# How a nanobody sits on ImuA

The starting design is a 126-residue nanobody set against ImuA, a translesion DNA synthesis-associated protein from a Betaproteobacteria bacterium. Every structure and binding outcome here comes from computer prediction, and none is measured.

Target sequence: MQNKRDLLGLSTQLWWADGWPQSGAQRSIASGFQALDKQLPSGGWPCGALSELLSKQAGIGELRLLVPVLRQLTSQQKTVVLMSPPMLPYGPALACYGIDLQHLVIIKAKHLIDRLWAIEQCLRSNSLACILAWLPHTDLRPAIFRRLQLAAQQFEGPGFIFRPAAVQSQACAAPLRVLLSPGPQQSLGLRILKRRGPLHHDSLEIELPQSTQGLQLRALRLKAPAGEAPNASALQSGGASALAHHGASGQPLATSH

Starting nanobody: QVQLVESGGGLVQAGGSLRLSCAASGRTSSIFVMGWFRQAPGKEREIVGAILNTINLPYYADSVRGRVTISRDYAQNTVYLQMNSLKPEDTAVYYCAAGVNRLFVDFSFPEQYDYWGQGTQVTVSS

In silico complex, binder last:
Amino acid sequence: MQNKRDLLGLSTQLWWADGWPQSGAQRSIASGFQALDKQLPSGGWPCGALSELLSKQAGIGELRLLVPVLRQLTSQQKTVVLMSPPMLPYGPALACYGIDLQHLVIIKAKHLIDRLWAIEQCLRSNSLACILAWLPHTDLRPAIFRRLQLAAQQFEGPGFIFRPAAVQSQACAAPLRVLLSPGPQQSLGLRILKRRGPLHHDSLEIELPQSTQGLQLRALRLKAPAGEAPNASALQSGGASALAHHGASGQPLATSH
Amino acid sequence: QVQLVESGGGLVQAGGSLRLSCAASGRTSSIFVMGWFRQAPGKEREIVGAILNTINLPYYADSVRGRVTISRDYAQNTVYLQMNSLKPEDTAVYYCAAGVNRLFVDFSFPEQYDYWGQGTQVTVSS
């Protein structure tokens, strides 16, 4: 009766024995942070669903938040897509976290319409384990987000959508929405805005993972690789400090196209 | 290590259709992306479209979007470019390209493709 894909959901099998609907058991992948997993309704990032991650600025450790997931999936030789990140990730830094770059794909889509289409194709793929997609500050029609969430229901793994915090008030079909903020000593603050089940309004702070080279990586973040274009970091004094300036201006500094 | 052979080029009237094929041989398991470029006389080589090996994710240049479809036959290691509503401006030599680099910043950047075919001529008459 059960196929091999259902073996990962032993709790789902027990619920079948009781005759309850399978849709109530959400597949998930552990976040790598016990405190966060306790606040997630499925004990981890939902699979087969979108998670919207909101922040006022890039570079606050949002990619490091997902390092445990990326490390796990790429070490299993599963492919992860980064769709149109605002800054090109520094490969040596990612490798120092144990992410196998051979299974990491970076795609840039010039037009928003093409980017949205590409996200949907990734979510409908049976050969992709995870997608991280960045969307600009723009009003998305609610039907577009519903279409992406429907595609995500067919997806084996988690789908993450990064958006500016300014869109927090927009309707979003994603079942999980989290506001990210910088915390002290390179921690990351999280506040769950929307989840399945009862909502807690408590903020959570997590200490982001470090490698044996974590101190070097913190120092290197002040020097951002050239491919990330100048941002607002102190090391990029004067000029076009790149692109972390996303916001209410109609012109994101980095990769608007 | 990888060899690409284009076929299906030729002469077609404006408004017509043409299907190009690119067969890959050799170490095809290393191929991550396959794409089509074109070069008209006196112009730079430009992207037409590309598709990733691990997911069915096609990319199309703005100048051809809506008129072309790229697809793959994984069993035969072949990529196809279906072109419809052809215009005289589509006249060019069409090249198949393949890349093995999984960190792919821009589909349109020819230097990110490691292997190239010899090209096939497409001529669109008015």

Numbering runs sequentially along each chain, with no antibody scheme. The nanobody's Phe32, Leu52, Leu103 and Phe107, spread over its three CDR loops, cover a hydrophobic strand formed by the target's Val105, Ile106 and Ile107. Its Leu57 and Pro58 lean on the target helix carrying Trp117, while its Arg65 forms a salt bridge with Asp114 in that helix.

Each candidate mutates the nanobody and is compared with the parent sequence, the best design up to that point.

## The hydrophobic contacts

The first candidate changes phenylalanine 107 to isoleucine, removing a CDR3 ring that rests on the target's Ile107. This yields a binder predicted to grip less firmly than the parent sequence. No reliable pose emerges. Isoleucine is still hydrophobic, so the ring's reach and flat face probably matter.

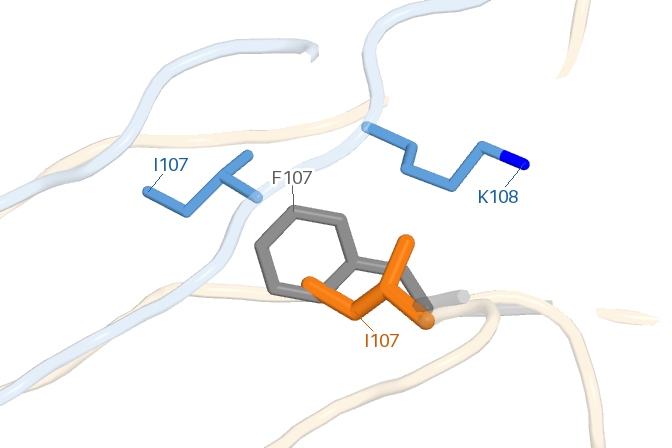
Phenylalanine 107 to isoleucine, overlaid on the parent's pose near the target's Ile107 and Lys108, with the old side chain gray, the new one orange and target residues blue. The close-ups each come from a single predicted structure, whose polar contacts are dashed; the text goes by what most predictions agree on, which may be fewer bonds.

Leu52 in CDR2 also lies against the target's Ile107. The mutation here is leucine 52 to asparagine, and predicted affinity falls. The binder's placement becomes uncertain, plausibly because a polar amide gives up water and finds no hydrogen-bond partner on a greasy side chain.

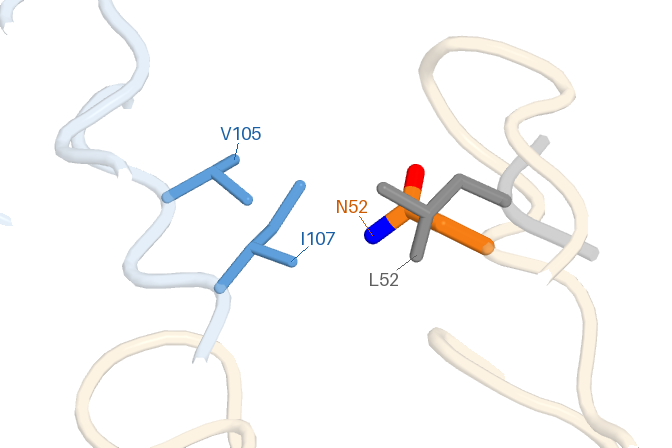
Leucine 52 to asparagine, with the target's Val105 and Ile107.

Next come phenylalanine 32 to valine, leucine 57 to glycine, valine 105 to isoleucine and phenylalanine 107 to isoleucine. On the target, Phe32 meets Val105, Leu57 meets Trp117, Ala118 and Gln121, and Phe107 meets Ile107; the binder's Val105 only grazes Ile106 and Lys108. With this set, affinity will probably decrease. The pose is unresolved. Much hydrophobic surface is gone, though the mutation at 107 may be explanation enough.

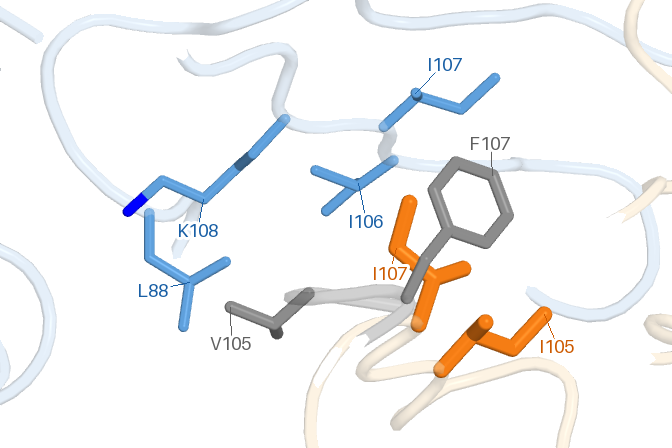
Valine 105 to isoleucine and phenylalanine 107 to isoleucine, overlaid on the parent's pose by the target's Leu88, Ile106, Ile107 and Lys108.

Leucine 57 to glutamate puts a charge where the binder meets the target's Trp117, Ala118 and Gln121. The resulting binder is expected to hold less firmly. It has no dependable pose, and the likely cost is burying a carboxylate against a largely nonpolar helix face. The starting design remains the parent sequence.

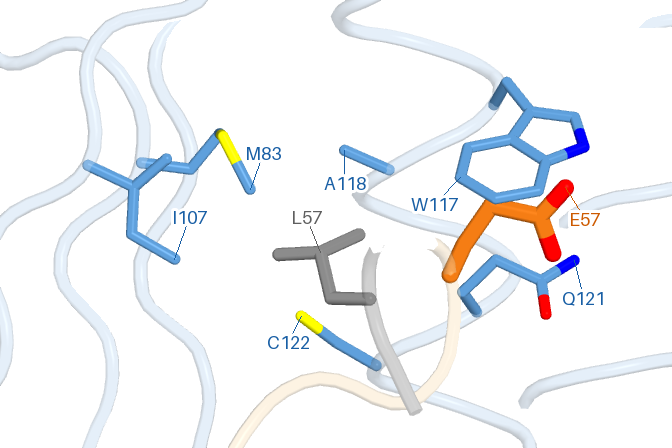
Leucine 57 to glutamate, overlaid on the parent's pose near the target's Trp117, Ala118 and Gln121.

## Along CDR3

Phe109 in CDR3 has no lasting contact with the target. When the binder is modified by phenylalanine 109 to asparagine, its predicted affinity rises, and this becomes the parent sequence. Asn109 makes no steady contact either, but the pose shifts and the binder's Leu103 gains a backbone-to-backbone hydrogen bond with the target's Ile106. The effect seems indirect, perhaps through how the loop settles.

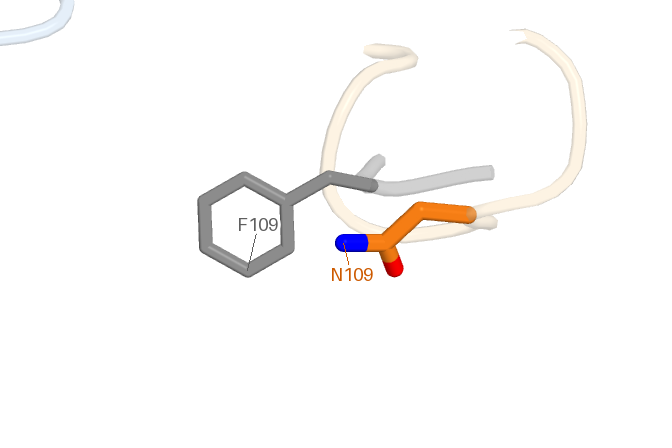
Phenylalanine 109 to asparagine, with no target residue close enough to draw.

The next candidate combines phenylalanine 32 to methionine, leucine 57 to tyrosine, arginine 102 to serine and aspartate 106 to glutamate. Phe32 covers the target's Val105, and Leu57 now sits on its Gln121 and Cys122. Arg102 hydrogen-bonds to the target's Gln102 backbone, and Asp106 forms a salt bridge with its Lys108. Affinity will probably drop sharply. No trustworthy pose remains, and with so many contacts disturbed, no single mutation can be blamed.

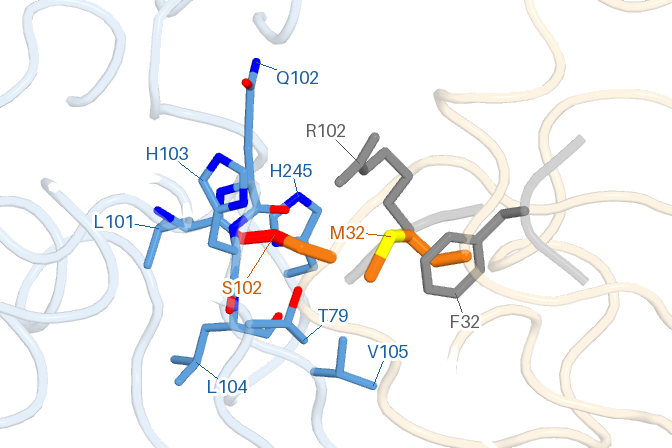
Arginine 102 to serine and phenylalanine 32 to methionine, near the target's Gln102, Leu104 and Val105.

Arginine 102 to methionine alters only the side chain that bonds to the target's Gln102 backbone. It gives a binder with a weaker predicted grip. Met102 finds no steady partner, and the pose moves, bringing the binder's Ile55 onto the target's Leu128. Methionine is long but cannot donate a hydrogen bond, which suggests that arginine's polar tip is what counts.

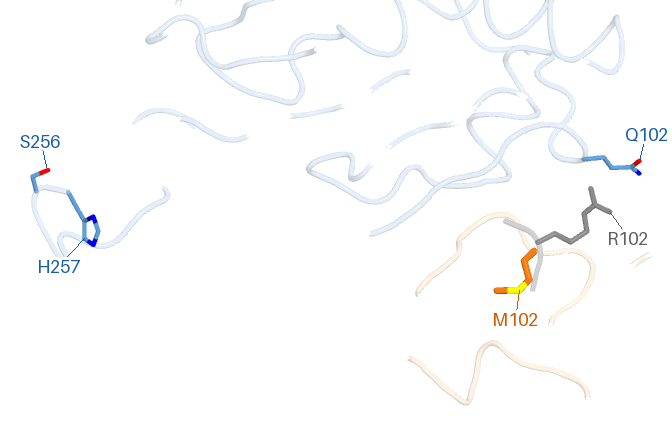
Arginine 102 to methionine, with the target's Gln102, Ser256 and His257.

## CDR2 and the surrounding surface

Thr54 in CDR2 just brushes the target's Ser127. With threonine 54 to asparagine, computed affinity holds about steady, and the parent sequence is kept. Asn54 lightly touches the target's Thr79 and Ser127, while the binder's Ile55 settles on Leu128. One small polar residue seems as good as another at this edge.

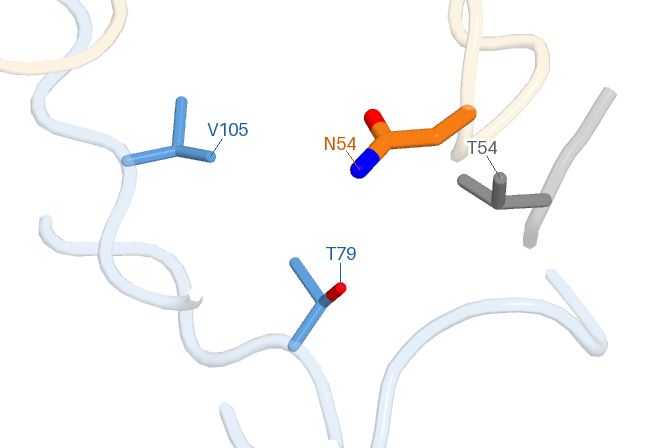
Threonine 54 to asparagine, near the target's Thr79 and Val105.

Another candidate carries leucine 57 to asparagine, proline 58 to alanine, phenylalanine 104 to leucine and phenylalanine 107 to tyrosine. Leu57 rests on the target's Gln121 and Cys122, and Pro58 skims its Trp117 and Gln121. In CDR3, Phe104 lies against the target's Leu88, Ile106 and Lys108, and Phe107 against its Ile107. Affinity is expected to decrease steeply. The binder cannot be placed with confidence. Lost nonpolar packing and a looser CDR2 are both plausible causes, but they cannot be separated.

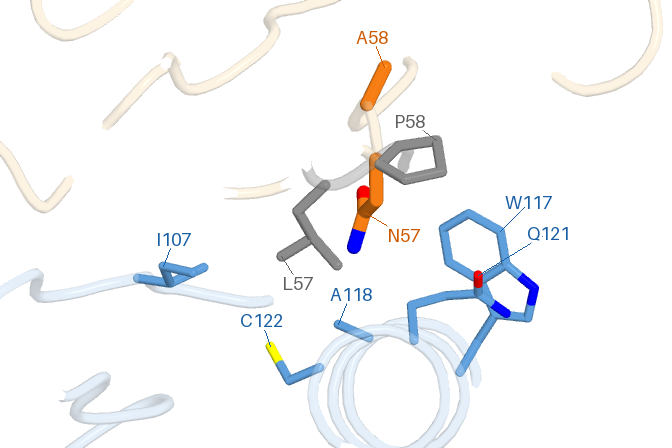
Leucine 57 to asparagine and proline 58 to alanine, beside the target's Trp117, Gln121 and Cys122.

Asparagine 53 to leucine replaces a CDR2 residue with no persistent target contact. The binder it produces is predicted to grip more firmly and becomes the parent sequence. Leu53 also stays clear of the target, so the contacts do not explain the gain.

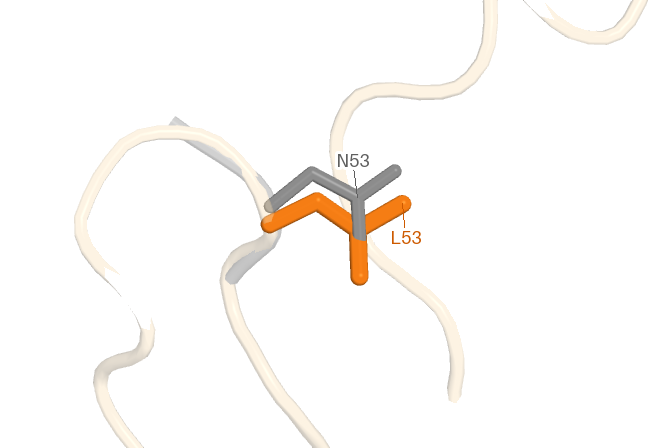
Asparagine 53 to leucine, with no target residue within drawing range.

In this parent, Ile55 nestles against the target's Thr79, Ser127 and Leu128. After isoleucine 55 to threonine, modelled affinity is about the same, so the parent sequence stays. Thr55 keeps the packing with Thr79 and Leu128 and makes a backbone hydrogen bond to Ser127. That bond may offset the loss of some nonpolar surface.

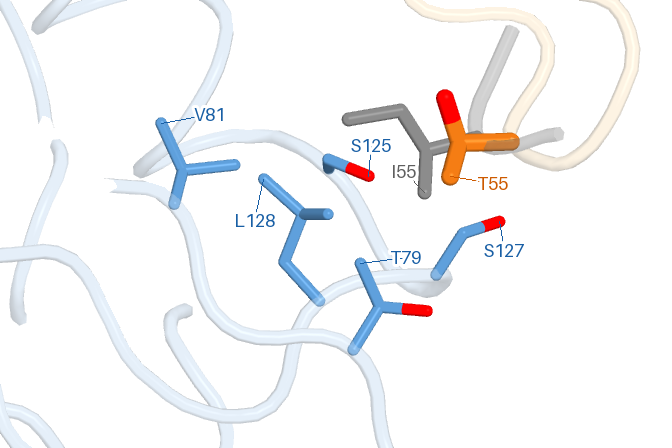
Isoleucine 55 to threonine, among the target's Thr79, Ser127 and Leu128.

Leucine 57 to histidine, tyrosine 59 to histidine, aspartate 106 to alanine and phenylalanine 107 to methionine arrive together. Leu57 contacts the target's Gln121 and Cys122, and Tyr59 packs against and hydrogen-bonds to its Asp114. Asp106 and Phe107 lie on the target's Lys108 and Ile107, respectively. Affinity will probably be far lower. No clear pose survives, perhaps because the holds on helix and strand are disturbed at once.

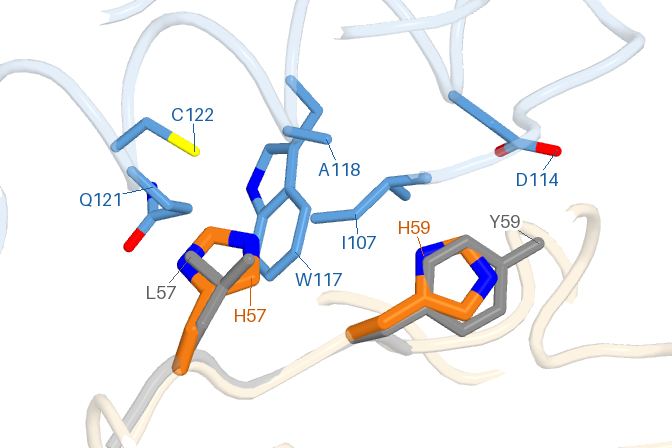
Leucine 57 to histidine and tyrosine 59 to histidine, overlaid on the parent's pose by the target's Asp114, Trp117, Gln121 and Cys122.

## CDR3 against the target's strand

Aspartate 106 to serine shortens and neutralizes the residue lying against the target's Lys108. This leaves a binder predicted to grip far less firmly. Ser106 has no stable contact, and the pose shifts. An acid beside that lysine probably helps locate the loop, and serine has neither the charge nor the reach.

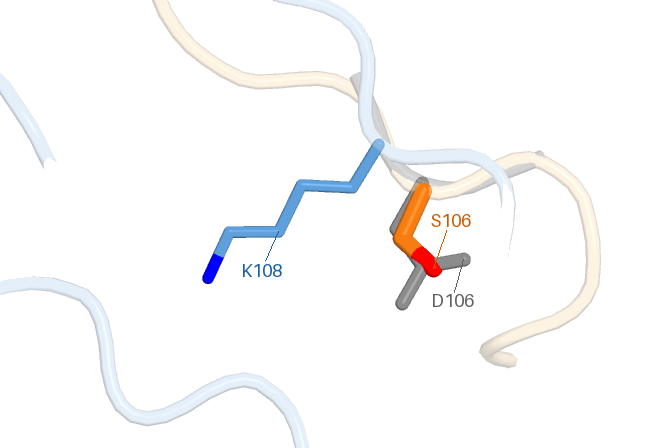
Aspartate 106 to serine near the target's Lys108, with the old binder overlaid on the new pose.

Phe104 packs against the target's Leu88, Ile106 and Lys108. Phenylalanine 104 to tyrosine adds a hydroxyl to that ring, and predicted affinity goes up, making this the parent sequence. Tyr104 still covers Leu88 and Ile106 and now hydrogen-bonds to the backbone of the target's Pro89 and Gly91. The binder's Leu52 and Val105 both gain packing on the target's Val105, and its Arg102 regains the bond to Gln102. The hydroxyl likely anchors the ring while preserving its hydrophobic fit.

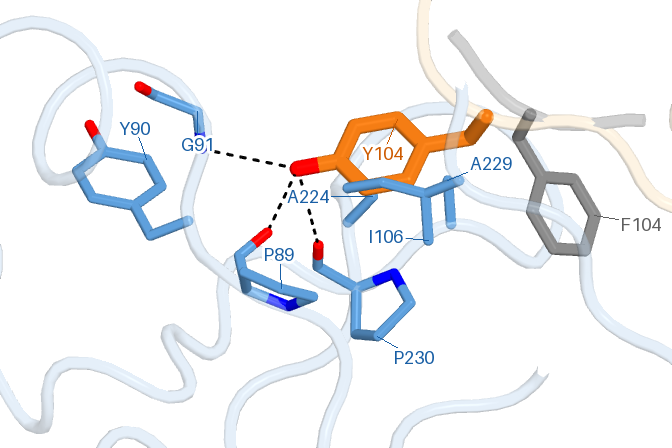
Phenylalanine 104 to tyrosine, with the target's Pro89, Tyr90, Gly91 and Ile106.

The following candidate has leucine 52 to valine, arginine 102 to isoleucine, leucine 103 to threonine and aspartate 106 to tyrosine. These residues touch the target's Val105, Gln102, Leu104 with Ile106, and Lys108, in that order. A large decrease in affinity is expected.

In the shifted pose, Val52 loses contact and Ile102 only grazes the target's Leu104. Thr103 keeps the backbone bond to the target's Ile106 but loses its packing, and Tyr106 lies on the target's Lys108 and Lys110. The binder's Tyr104 also loses its hydrogen bonds. Backbone pairing seems insufficient without the surrounding side chains, though no one mutation is isolated.

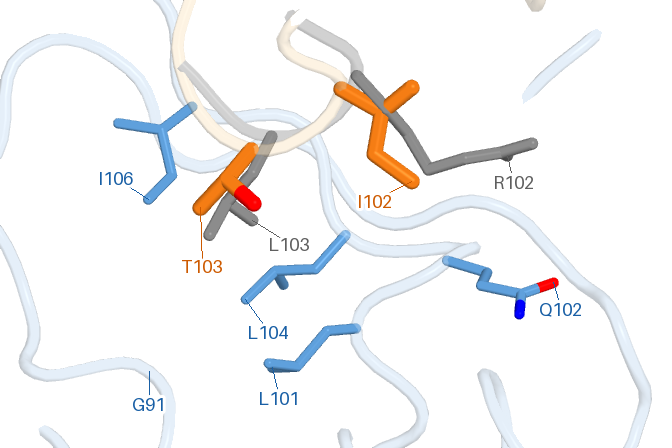
Leucine 103 to threonine and arginine 102 to isoleucine, by the target's Gln102, Leu104 and Ile106.

## CDR2 beside the target's helix

This candidate joins methionine 34 to valine, isoleucine 55 to threonine, tyrosine 59 to tryptophan and valine 100 to leucine. Met34 and Val100 have no steady target contacts. Ile55 rests on the target's Thr79 and Ser127, while Tyr59 bonds to its Asp114 and packs against Asp114 and Trp117. The combination yields a firmer predicted grip and becomes the parent sequence.

Trp59 spreads over the target's Ala109, Asp114 and Ala118, without the tyrosine's hydrogen bond. Thr55 again touches Thr79 and Leu128 and bonds to Ser127, while Val34 and Leu100 remain out of steady contact. The broader ring could help, but the credit belongs to the group.

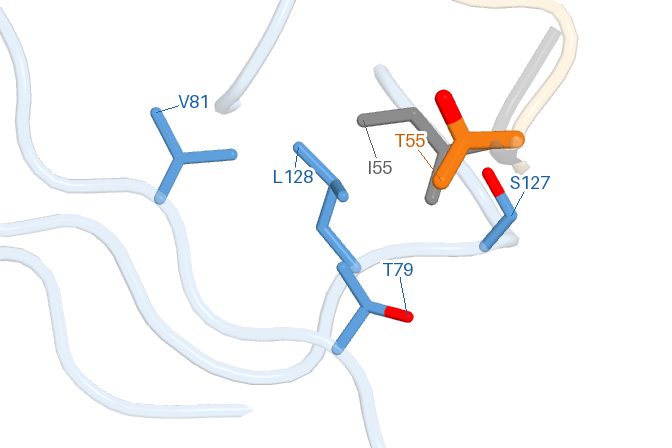
Isoleucine 55 to threonine, beside the target's Thr79, Val81, Ser127 and Leu128.

## The whole interface

That last candidate is the best overall, with a confidently modelled interface and far stronger predicted binding than the start. It carries forward Val34, Leu53, Thr55, Trp59, Leu100, Tyr104 and Asn109.

Final nanobody: QVQLVESGGGLVQAGGSLRLSCAASGRTSSIFVVGWFRQAPGKEREIVGAILLTTNLPWYADSVRGRVTISRDYAQNTVYLQMNSLKPEDTAVYYCAAGLNRLYVDFSNPEQYDYWGQGTQVTVSS

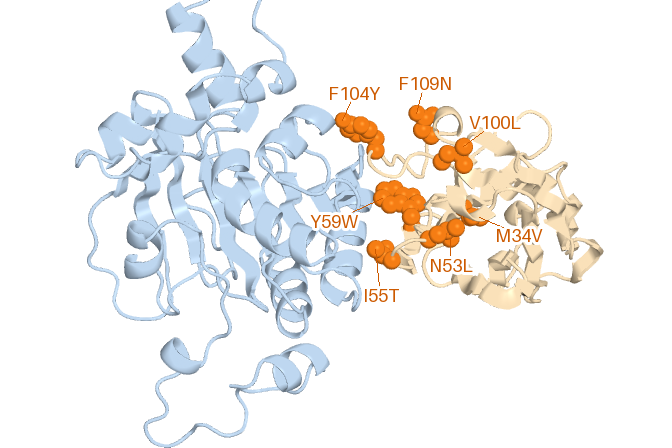
The final complex, with the target pale blue, the binder pale orange and side chains that differ from the start shown as orange spheres.

The predictions favor a binder whose CDR3 pairs with the target's backbone around Ile106 and covers that strand with nonpolar side chains: Leu103, Val105 and Phe107, helped by Leu52 from CDR2. Polar groups are favored where they have partners, with the binder's Arg102 at the target's Gln102 backbone, Tyr104 at its Pro89 and Gly91, and Asp106 beside its Lys108.

On the target's helix, the favored design keeps Leu57 against Gln121 and Cys122, an aromatic ring at 59, and Arg65 paired with Asp114. Binder positions 54 and 55 tolerate the similar-sized swaps tried, and Leu53 and Asn109 are preferred despite making no steady contact.

The predictions argue against an amide at binder position 52, an acid at 57, trading the ring at 107 for a branched side chain, and removing the charged side chains at 102 or 106.